Side-chain replacements in a nanobody against a heparinase-like domain

The target was the heparinase II/III-like C-terminal domain-containing protein of Litorivicinus lipolyticus: MNGLSRLLCRYRRLTGKVTHHRRWLAEPTSLIISDELEGRYSNAVAYWHFHPDIQLVPVNDTSFEVTLPQGQVVRLNITGAVVEVRDSTWHPGFGQSVSNTKLALKLSGYTLETHIEWSSG

The starting binder was a nanobody of 124 residues: QVQLQESGGGLVQAGGSLRLSCTVSGRTFSYFSLGWFRQAAGKGREFVAAMRWSDGSTYHTDSVKGRFTISKDSAKNTMYLQMNSLKPEDTAVYYCAHRWVGNLNALESRYTNWGQGTQVTVSS

A model of the two together, with the target as the first chain:
């Protein structure tokens, strides 16, 4: 099942002299991505780019429901960042540009946790 | 669910003023933008102005720039459109629209929630 790969197209931008460590914990119906920064930075933003056919609905300031093209619902919960929803563009083929959405996760400190969950359903 | 309620429309003579209100309820996310659109009889909906809620940043279409001012009252969850120096060409149904994205956008297809509209009629 490749549904989750459409959620992880592009993840982060970092500025400054910093070391980045990422850990993944995969469970049957969840994925936890833990990011840890070491060193000095002035700005750290992680980005989630969503395929144009994905629907994104905020549940609250740090939680989102993501509906995949085939109808499966995935929940995202973000800890450690201020989250913004932004306009973006997607280039699916030669000479094509379509509108899509991205999340900008502006890190508040040195750790970011992204909890992704779905039903087996 | 986000719900939008417009008010303040009416009949006014050319050169007059009106203030429209848009009250927002059911918000679950703090970062969003609101827009004003209008639709004259027999025409499509056109962009008038937009505001990013978090910092009050605004953008107006050229034809209303200097005459219309968009503002808000955060305590009342209300956006306003102050319309001065009204012209017969401003006659339309005015709609408030909402999107979860903080980027300001003039395209009506980028807005997901819409009010019922309020009629503004400017007589000569």
């Amino acid at each position: 099942m490749n549904g989750l790969s459409r959620l992880l197209c592009r993840y982060r931008r970092l500025t400054g002299k910093v070391t980045h460590h990422r850990r993944w914990l995969a469970e049957p119906t969840s994925l936890i991505i833990s990011d840890e920064l070491e060193g000095r930075y002035s700005n750290a933003v992680a980005y989630w780019h969503f395929h144009p056919d994905i629907q994104l609905v905020p549940v609250n300031d740090t939680s989102f429901e993501v509906t995949l093209p085939q109808g499966q619902v995935v929940r995202l919960n973000i800890t450690g960042a201020v989250v913004e929803v932004r306009d973006s563009t997607w280039h699916p083929g030669f000479g094509q540009s379509v509108s899509n959405t991205k999340l900008a996760l502006k890190l508040s400190g040195y750790t970011l946790e992204t909890h992704i969950e779905w039903s087996s359903g | 669910q986000v719900q939008l309620q417009e008010s303040g429309g009416g009949l006014v003579q050319a050169g007059g003023s009106l203030r429209l209100s848009c009250t927002v309820s059911g918000r679950t996310f703090s970062y969003f933008s609101l827009g004003w659109f209008r639709q004259a009889a027999g025409k499509g909906r056109e962009f008038v102005a937009a505001m990013r809620w978090s910092d009050g940043s605004t953008y107006h279409t050229d034809s209303v720039k200097g005459r219309f001012t968009i503002s808000k009252d955060s305590a009342k969850n209300t956006m306003y459109l102050q319309m001065n120096s009204l012209k017969p060409e401003d006659t339309a149904v005015y709609y408030c629209a909402h999107r979860w994205v903080g980027n300001l956008n003039a395209l009506e297809s980028r807005y997901t929630n819409w009010g019922q509209g309020t009629q503004v009629t400017v007589s000569s």

Every structure and outcome here was computed, and none came from an assay. Numbering runs sequentially along each chain, without an antibody scheme.

The nanobody sat against target strands through two loops. In CDR1, Phe29 rested on the target's Pro58, Asp61, Phe64 and Val85, Ser30 hydrogen-bonded to Asp61, and Tyr31 lay against Glu84. In CDR3, Trp100 touched the target's Pro58, Val101 covered Val85 and Arg86, and Arg99, Asn103 and Arg110 gathered around Asp87. Each candidate was built on the baseline, meaning the best design so far, and all replacements were in the binder.

Candidate 1. Threonine 28 went to isoleucine, serine 30 to tyrosine and tyrosine 31 to phenylalanine. Thr28 had grazed target residues 58 to 61, Ser30 had bonded to Asp61, and Tyr31 had touched Glu84. Predicted affinity fell far below the baseline, and no reliable pose emerged. Losing the small serine hydroxyl beside the target's Asp61 may have mattered, although it was not tested separately.

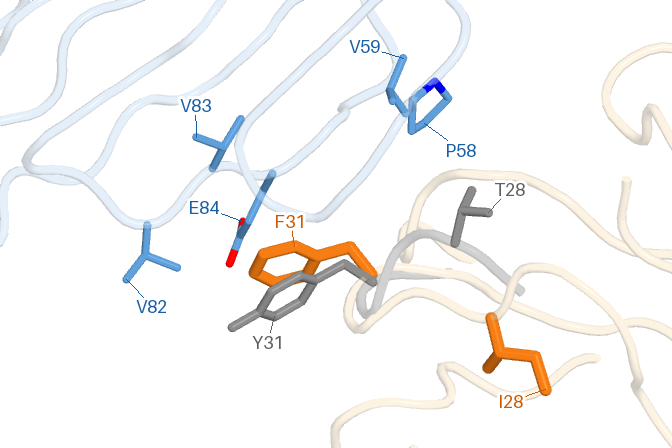
Tyrosine 31 to phenylalanine and threonine 28 to isoleucine, overlaid on the baseline pose, with old side chains gray, new ones orange, and target residues including Pro58 and Glu84 blue. Throughout, dashed lines are the polar contacts of just the one model drawn; the text follows the consensus of the predictions, so the two can differ.

Candidate 2. Asparagine 103, which lay against the target's Asp87 and hydrogen-bonded to its backbone, went to aspartate. Modelled binding improved greatly, and this became the baseline. Asp103 kept the backbone bond and formed a salt bridge with the target's Arg86, which probably outweighed the cost of sitting near negative Asp87. In CDR1, Thr28 gained a bond to the target's Pro58 backbone, and Tyr31 reached Val85 and Arg86.

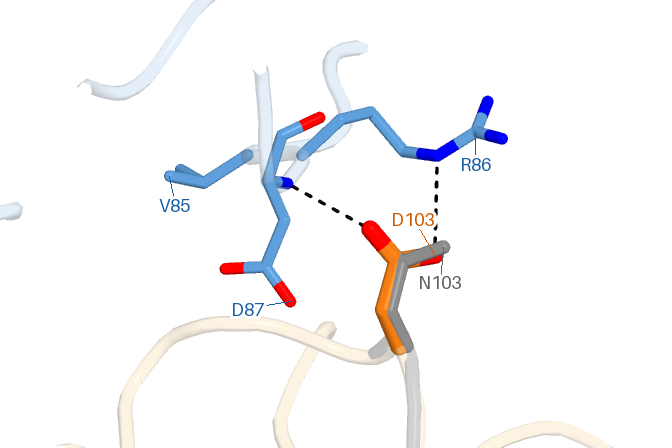
Asparagine 103 to aspartate, with target Val85, Arg86 and Asp87.

Candidate 3. Phenylalanine 29 went to tyrosine, and valine 101 and arginine 110 each went to proline. Phe29 had occupied the target's patch around Phe64, Val101 had covered Val85 through Asp87, and Arg110 had paired with Asp87. The set was predicted to weaken binding severely and could not be placed with confidence. The prolines may have distorted CDR3, and one also removed a positive charge.

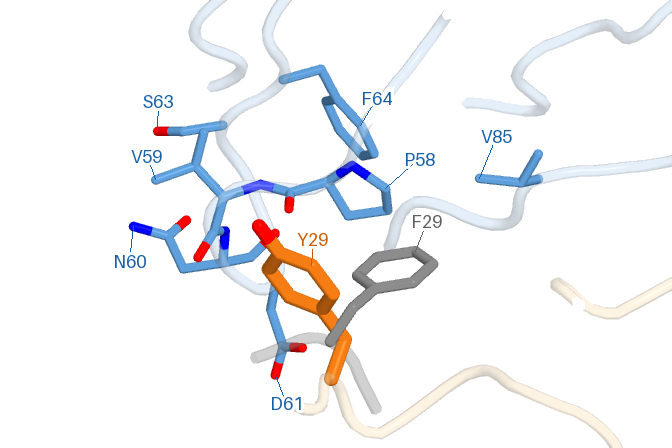
Phenylalanine 29 to tyrosine, overlaid on the baseline pose, with target Pro58, Phe64 and Val85.

Candidate 4. Phenylalanine 29 went to valine, serine 30 to asparagine and arginine 110 to tyrosine. The old residues had engaged the target's Phe64 patch, Asp61 and Asp87, respectively. With these replacements, the complex was expected to be less stable. Val29 touched only the target's Pro58 and Asn60, Asn30 kept just the backbone bond to Asp61, and Tyr110 bonded to Ser99 instead of Asp87. The salt bridge from Asp103 also disappeared. Thinner nonpolar packing and lost charge pairs plausibly both contributed.

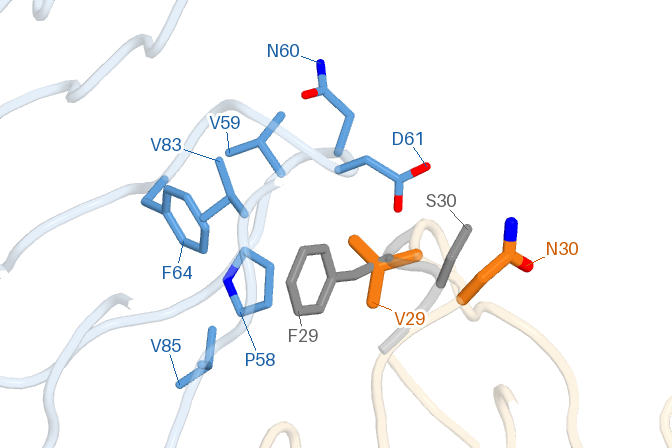
Phenylalanine 29 to valine and serine 30 to asparagine, with target Pro58, Asn60, Asp61 and Phe64.

Candidate 5. Arginine 99 went to tryptophan, valine 101 to arginine and aspartate 103 to methionine. Arg99 had paired with the target's Asp87, Val101 had covered Val85 through Asp87, and Asp103 had paired with Arg86. Relative to the baseline, this candidate was predicted to bind far worse, and its pose was uncertain. Replacing charged partners with bulky groups while adding a positive charge near the target's Arg86 probably spoiled the electrostatic match.

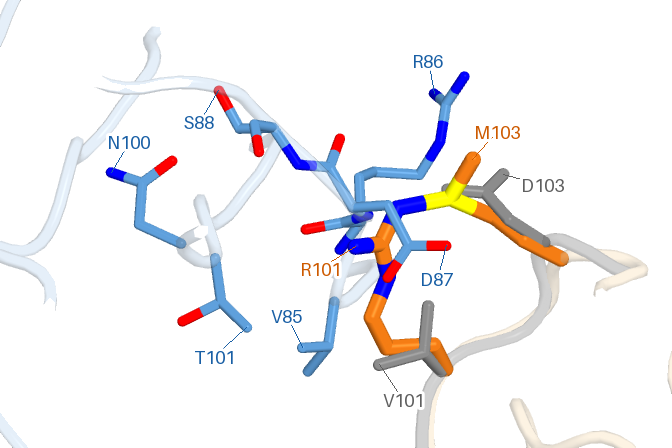
Valine 101 to arginine and aspartate 103 to methionine, overlaid on the baseline pose, with target Val85, Arg86 and Asp87.

Candidate 6. Tyrosine 31 went to lysine, arginine 99 to leucine and arginine 110 to tyrosine. Tyr31 had lain along the target's Glu84 through Arg86, and both arginines had paired with Asp87. Computed affinity diminished sharply, with no dependable pose. Removing both positive partners of that aspartate was a likely cause, though the lost ring at 31 could also have counted.

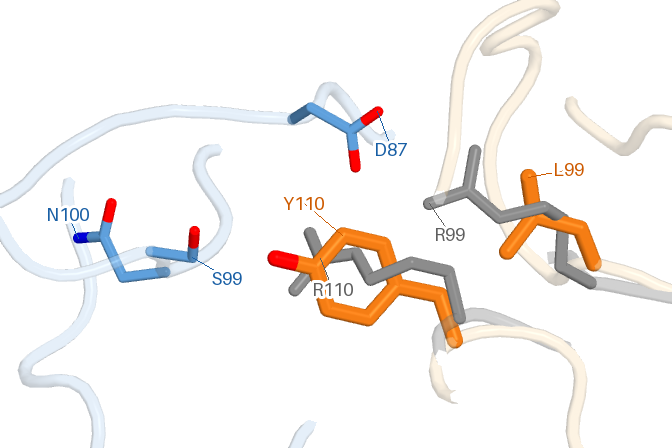
Arginine 110 to tyrosine and arginine 99 to leucine, overlaid on the baseline pose, with target Asp87, Ser99 and Asn100.

Candidate 7. Arginine 99 and aspartate 103 each went to glycine, and alanine 106 went to proline. The first two had paired with the target's Asp87 and Arg86, while Ala106 had made no lasting contact. Predicted binding deteriorated badly, and the binder found no clear placement. The glycines removed charged side chains and may have loosened the loop.

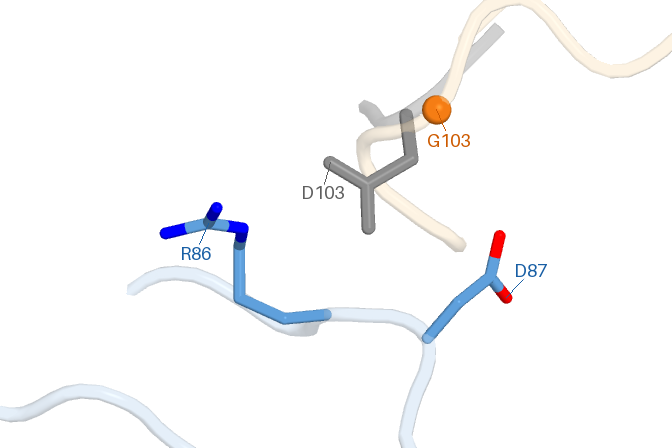
Aspartate 103 to glycine, overlaid on the baseline pose, with target Arg86 and Asp87.

Candidate 8. Arginine 99, a salt-bridge partner of the target's Asp87, went to lysine. This replacement was computed to weaken binding greatly and yielded no trustworthy pose. Since the charge was preserved, arginine's reach or its broader hydrogen-bonding group may have mattered in this particular baseline.

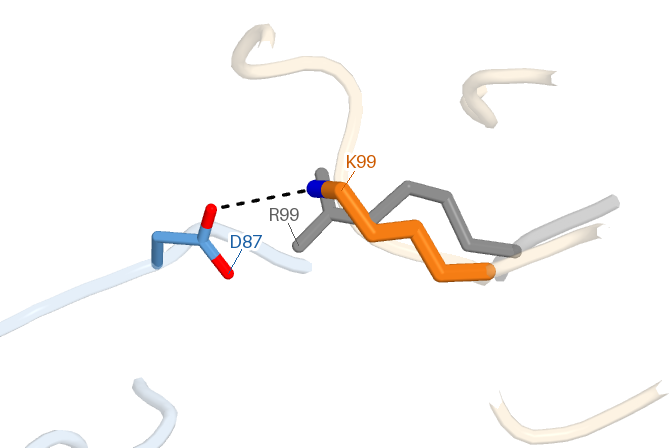
Arginine 99 to lysine, with target Asp87.

Candidate 9. Threonine 28 went to alanine, aspartate 103 to proline and arginine 110 to lysine. Thr28 had bonded to the target's Pro58 backbone, Asp103 had engaged Arg86 and Asp87, and Arg110 had paired with Asp87. The resulting complex was expected to be much less stable, and its geometry was unresolved. Proline lacks both a charge and a backbone NH, so it was probably a poor substitute at 103.

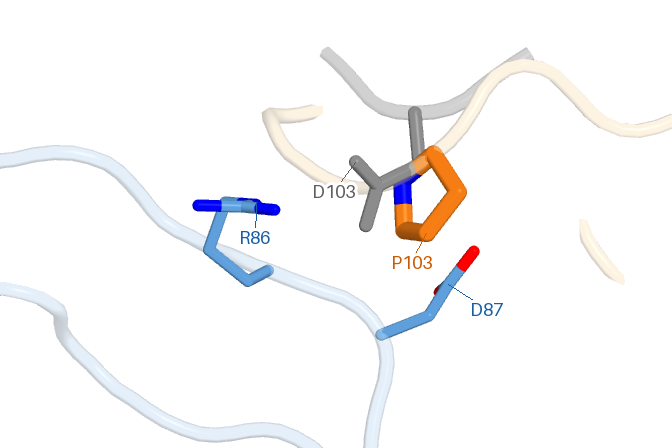
Aspartate 103 to proline, overlaid on the baseline pose, with target Arg86 and Asp87.

Candidate 10. Tyrosine 31 went to histidine, arginine 99 to lysine and valine 101 to proline. The old residues had all met the target's stretch from Glu84 to Asp87. Against the baseline, the model indicated far worse binding. Lys99 paired with the target's Asp87 and Pro101 touched Val85 and Arg86, but His31 held no steady contact and the pose shifted. Trp100 gained the target's Leu56, Phe64 and Val85, while Phe29 lost Asp61 and Phe64. The new packing apparently did not make up for the loosening of CDR1.

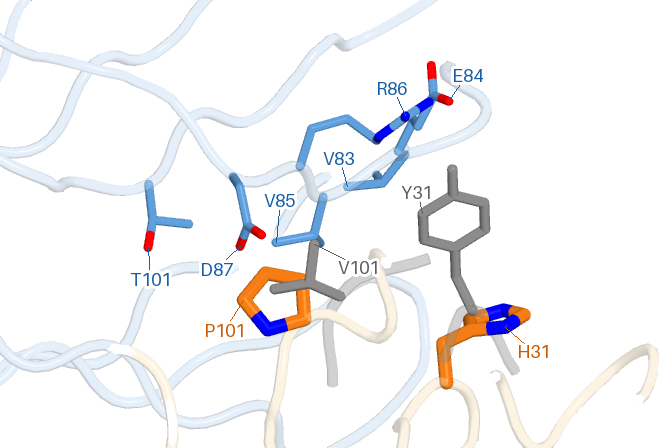
Valine 101 to proline and tyrosine 31 to histidine, with target Glu84 through Asp87.

Candidate 11. Threonine 28 went to glycine, phenylalanine 29 to tyrosine and arginine 99 to lysine. They had contacted the target's Pro58 backbone, Phe64 patch and Asp87, respectively. Predicted affinity improved, and all three were carried forward. Tyr29 retained the target's Pro58, Phe64 and Val85, touched Asn60, and hydrogen-bonded to the Val85 backbone. Gly28 only brushed the target and Lys99 had no steady contact, while Tyr31 traded the target's Val85 and Arg86 for Val82. A ring that both packs and bonds to a strand was an attractive explanation, but tyrosine had also appeared in candidate 3, and lysine alone had fared poorly, so the combination probably mattered.

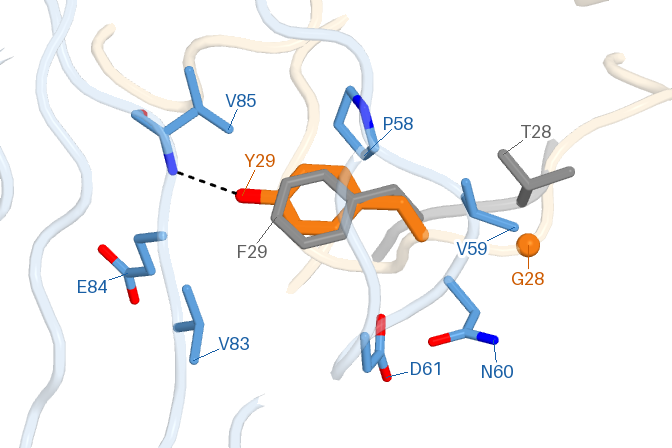
Phenylalanine 29 to tyrosine and threonine 28 to glycine, with target Pro58, Asn60 and Val85.

Candidate 12. Valine 101 went to alanine, leucine 104 to isoleucine and alanine 106 to proline. Only Val101 had consistently touched the target, at Val85 through Asp87. Modelled binding improved, making this the baseline. Ala101 kept those contacts, and Ile104 and Pro106 stayed clear of the target. Gly102 formed a backbone-to-backbone bond with the target's Val85, Tyr29 gained a bond to the Val83 backbone, and Lys99 took over from Arg110 in pairing with Asp87. The smaller alanine may have let the loop approach the strand, while proline may have stiffened it.

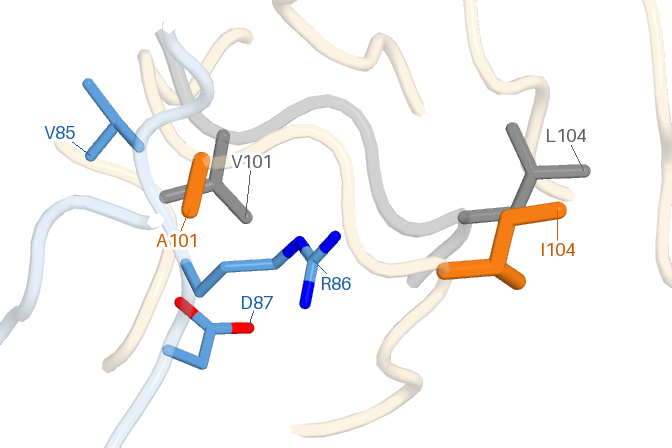
Valine 101 to alanine and leucine 104 to isoleucine, with target Val85, Arg86 and Asp87.

Candidate 13. Tyrosine 29 went to phenylalanine, aspartate 103 to asparagine and glutamate 108 to glutamine. Tyr29 had bonded to the target's Val83 and Val85 backbone, Asp103 had lain against Arg86 and Asp87, and Glu108 had no regular partner. The set was predicted to weaken binding markedly. Phe29 still packed but lost the backbone bonds. Asn103 and Arg110 gained polar contacts with the target's Asp87, and Gln108 remained unengaged. The missing hydroxyl and the lost negative charge near Arg86 were both plausible causes.

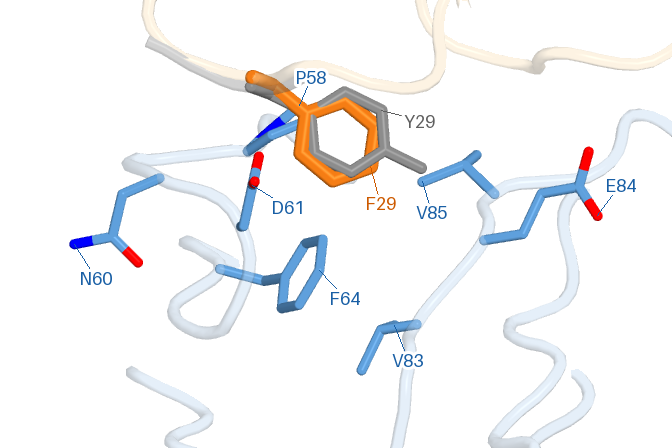
Tyrosine 29 to phenylalanine, with target Phe64, Val83 and Val85.

Candidate 14. Glycine 28 went to proline, lysine 99 to tyrosine and arginine 110 to threonine. Gly28 had skimmed target residues 59 to 61, and Lys99 had paired with Asp87. Arg110 had rested on the target's Asp87 and Ser99 and bonded to the backbone of Ser88 and Asn100. With these changes, the modelled complex was far less stable and lacked a convincing pose. As in candidate 6, stripping the positive groups from around Asp87 probably hurt.

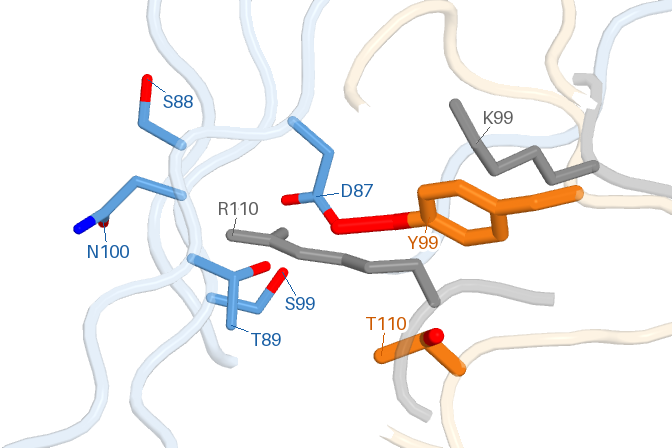
Arginine 110 to threonine and lysine 99 to tyrosine, with target Asp87, Ser88, Ser99 and Asn100.

Candidate 15. Tyrosine 29 went to phenylalanine, lysine 99 to asparagine and arginine 110 to leucine. Tyr29 and Arg110 had bonded to the target's backbone, and Lys99 had paired with Asp87. This candidate was expected to bind far worse than the baseline. Phe29 and Leu110 made none of those backbone bonds, Asn99 offered the target's Asp87 only a neutral hydrogen bond, and Asn105 lost its bond to that aspartate. Both loops seemed less firmly anchored.

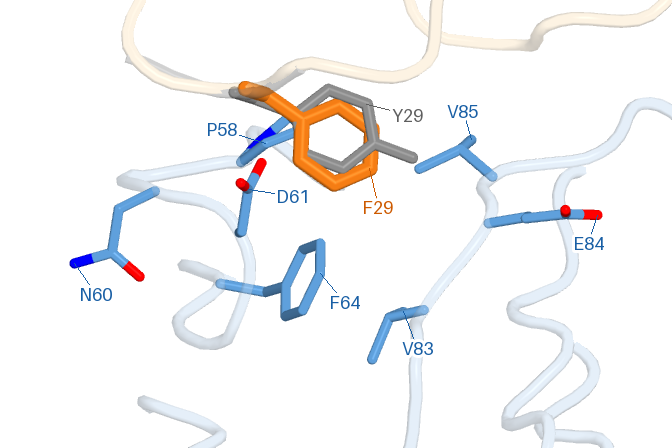
Tyrosine 29 to phenylalanine, with target Pro58, Asp61, Phe64 and Val85.

Candidate 16. Tyrosine 29, which packed on the target's Pro58, Asn60, Phe64 and Val85 and bonded to the strand backbone, went to arginine. Predicted affinity dropped steeply. Arg29 kept only the Pro58 contact and the Val83 backbone bond. Ser30 lost the target's Asp61, and Tyr31 lost Val82. This lone replacement suggested that a hydrogen-bond donor was not enough, and that the ring both filled the nonpolar patch and positioned its neighbors.

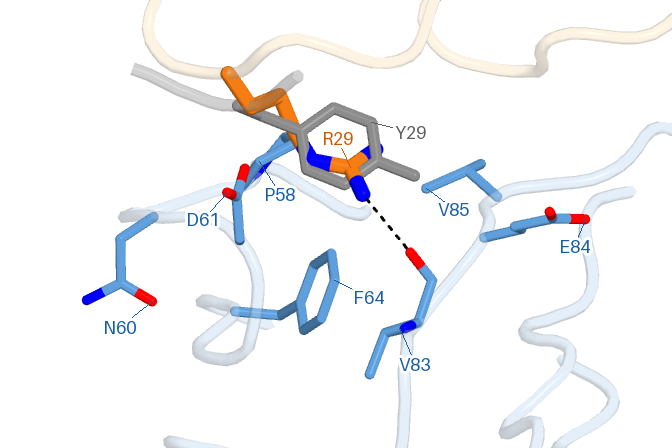
Tyrosine 29 to arginine, with target Pro58, Phe64, Val83 and Val85.

Candidate 17. Tyrosine 31 went to isoleucine, glycine 102 to leucine and asparagine 105 to aspartate. Tyr31 had touched the target's Asp61, Val82 and Glu84, Gly102 had bonded to Val85, and Asn105 to Asp87. Computed binding deteriorated greatly. Leu102 kept its backbone bond and added packing on the target's Glu84 and Arg86, with which Asp103 again formed a salt bridge. However, Ile31 scarcely reached the target, Tyr29 and Ser30 lost bonds, and Asp105 faced the like charge of Asp87. Repulsion and a loosened CDR1 probably outweighed the gains.

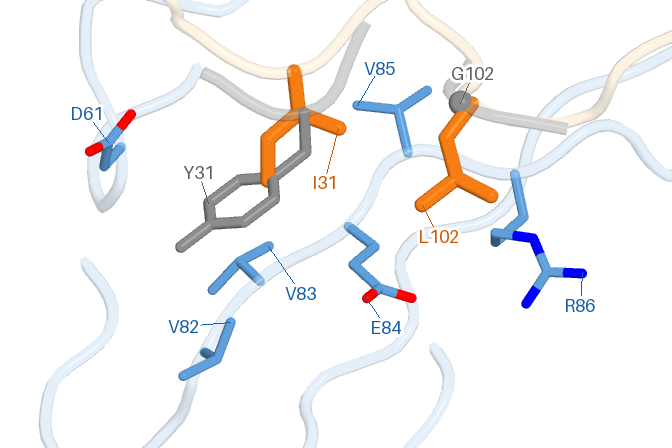
Glycine 102 to leucine and tyrosine 31 to isoleucine, with target Val82, Glu84, Val85 and Arg86.

The best design was candidate 12, which carried Gly28, Tyr29, Lys99, Ala101, Asp103, Ile104 and Pro106. It had a confidently modelled interface and was predicted to bind far better than the start.

Its sequence was: QVQLQESGGGLVQAGGSLRLSCTVSGRGYSYFSLGWFRQAAGKGREFVAAMRWSDGSTYHTDSVKGRFTISKDSAKNTMYLQMNSLKPEDTAVYYCAHKWAGDINPLESRYTNWGQGTQVTVSS

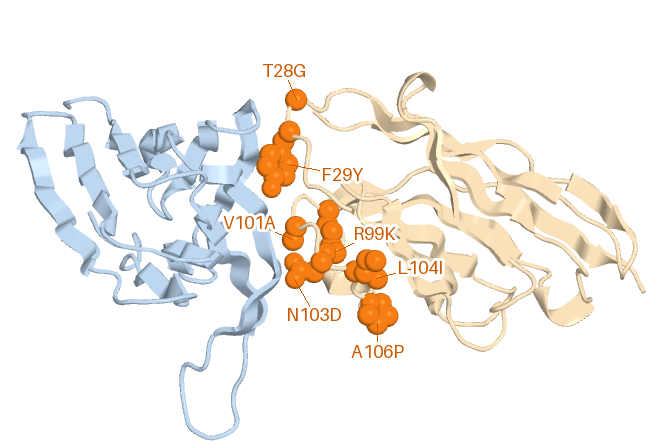
The final complex, with the target pale blue, the binder pale orange, and side chains that differ from the start as orange spheres.

In CDR1, the predictions favored an aromatic ring at 29 over the target's Pro58, Phe64 and Val85, preferably tyrosine, which could also bond to the strand backbone. They favored keeping Ser30 beside the target's Asp61 and Tyr31 against Glu84, although neither was varied alone.

In CDR3, they favored Trp100 on the target's Pro58, small residues at 101 and 102 close to Val85, and aspartate at 103 near Arg86. That aspartate was the only isolated gain, though its salt bridge was absent from the final model. The target's Asp87 was best served by a positive residue at 99, neutral Asn105 and Arg110, with the choice of lysine or arginine at 99 depending on the rest of the binder. The predictions argued against losing the ring at 29 and, less directly because the changes came in groups, against removing the positive charges around Asp87, placing an acid at 105, or putting proline at the contact positions 101, 103 and 110.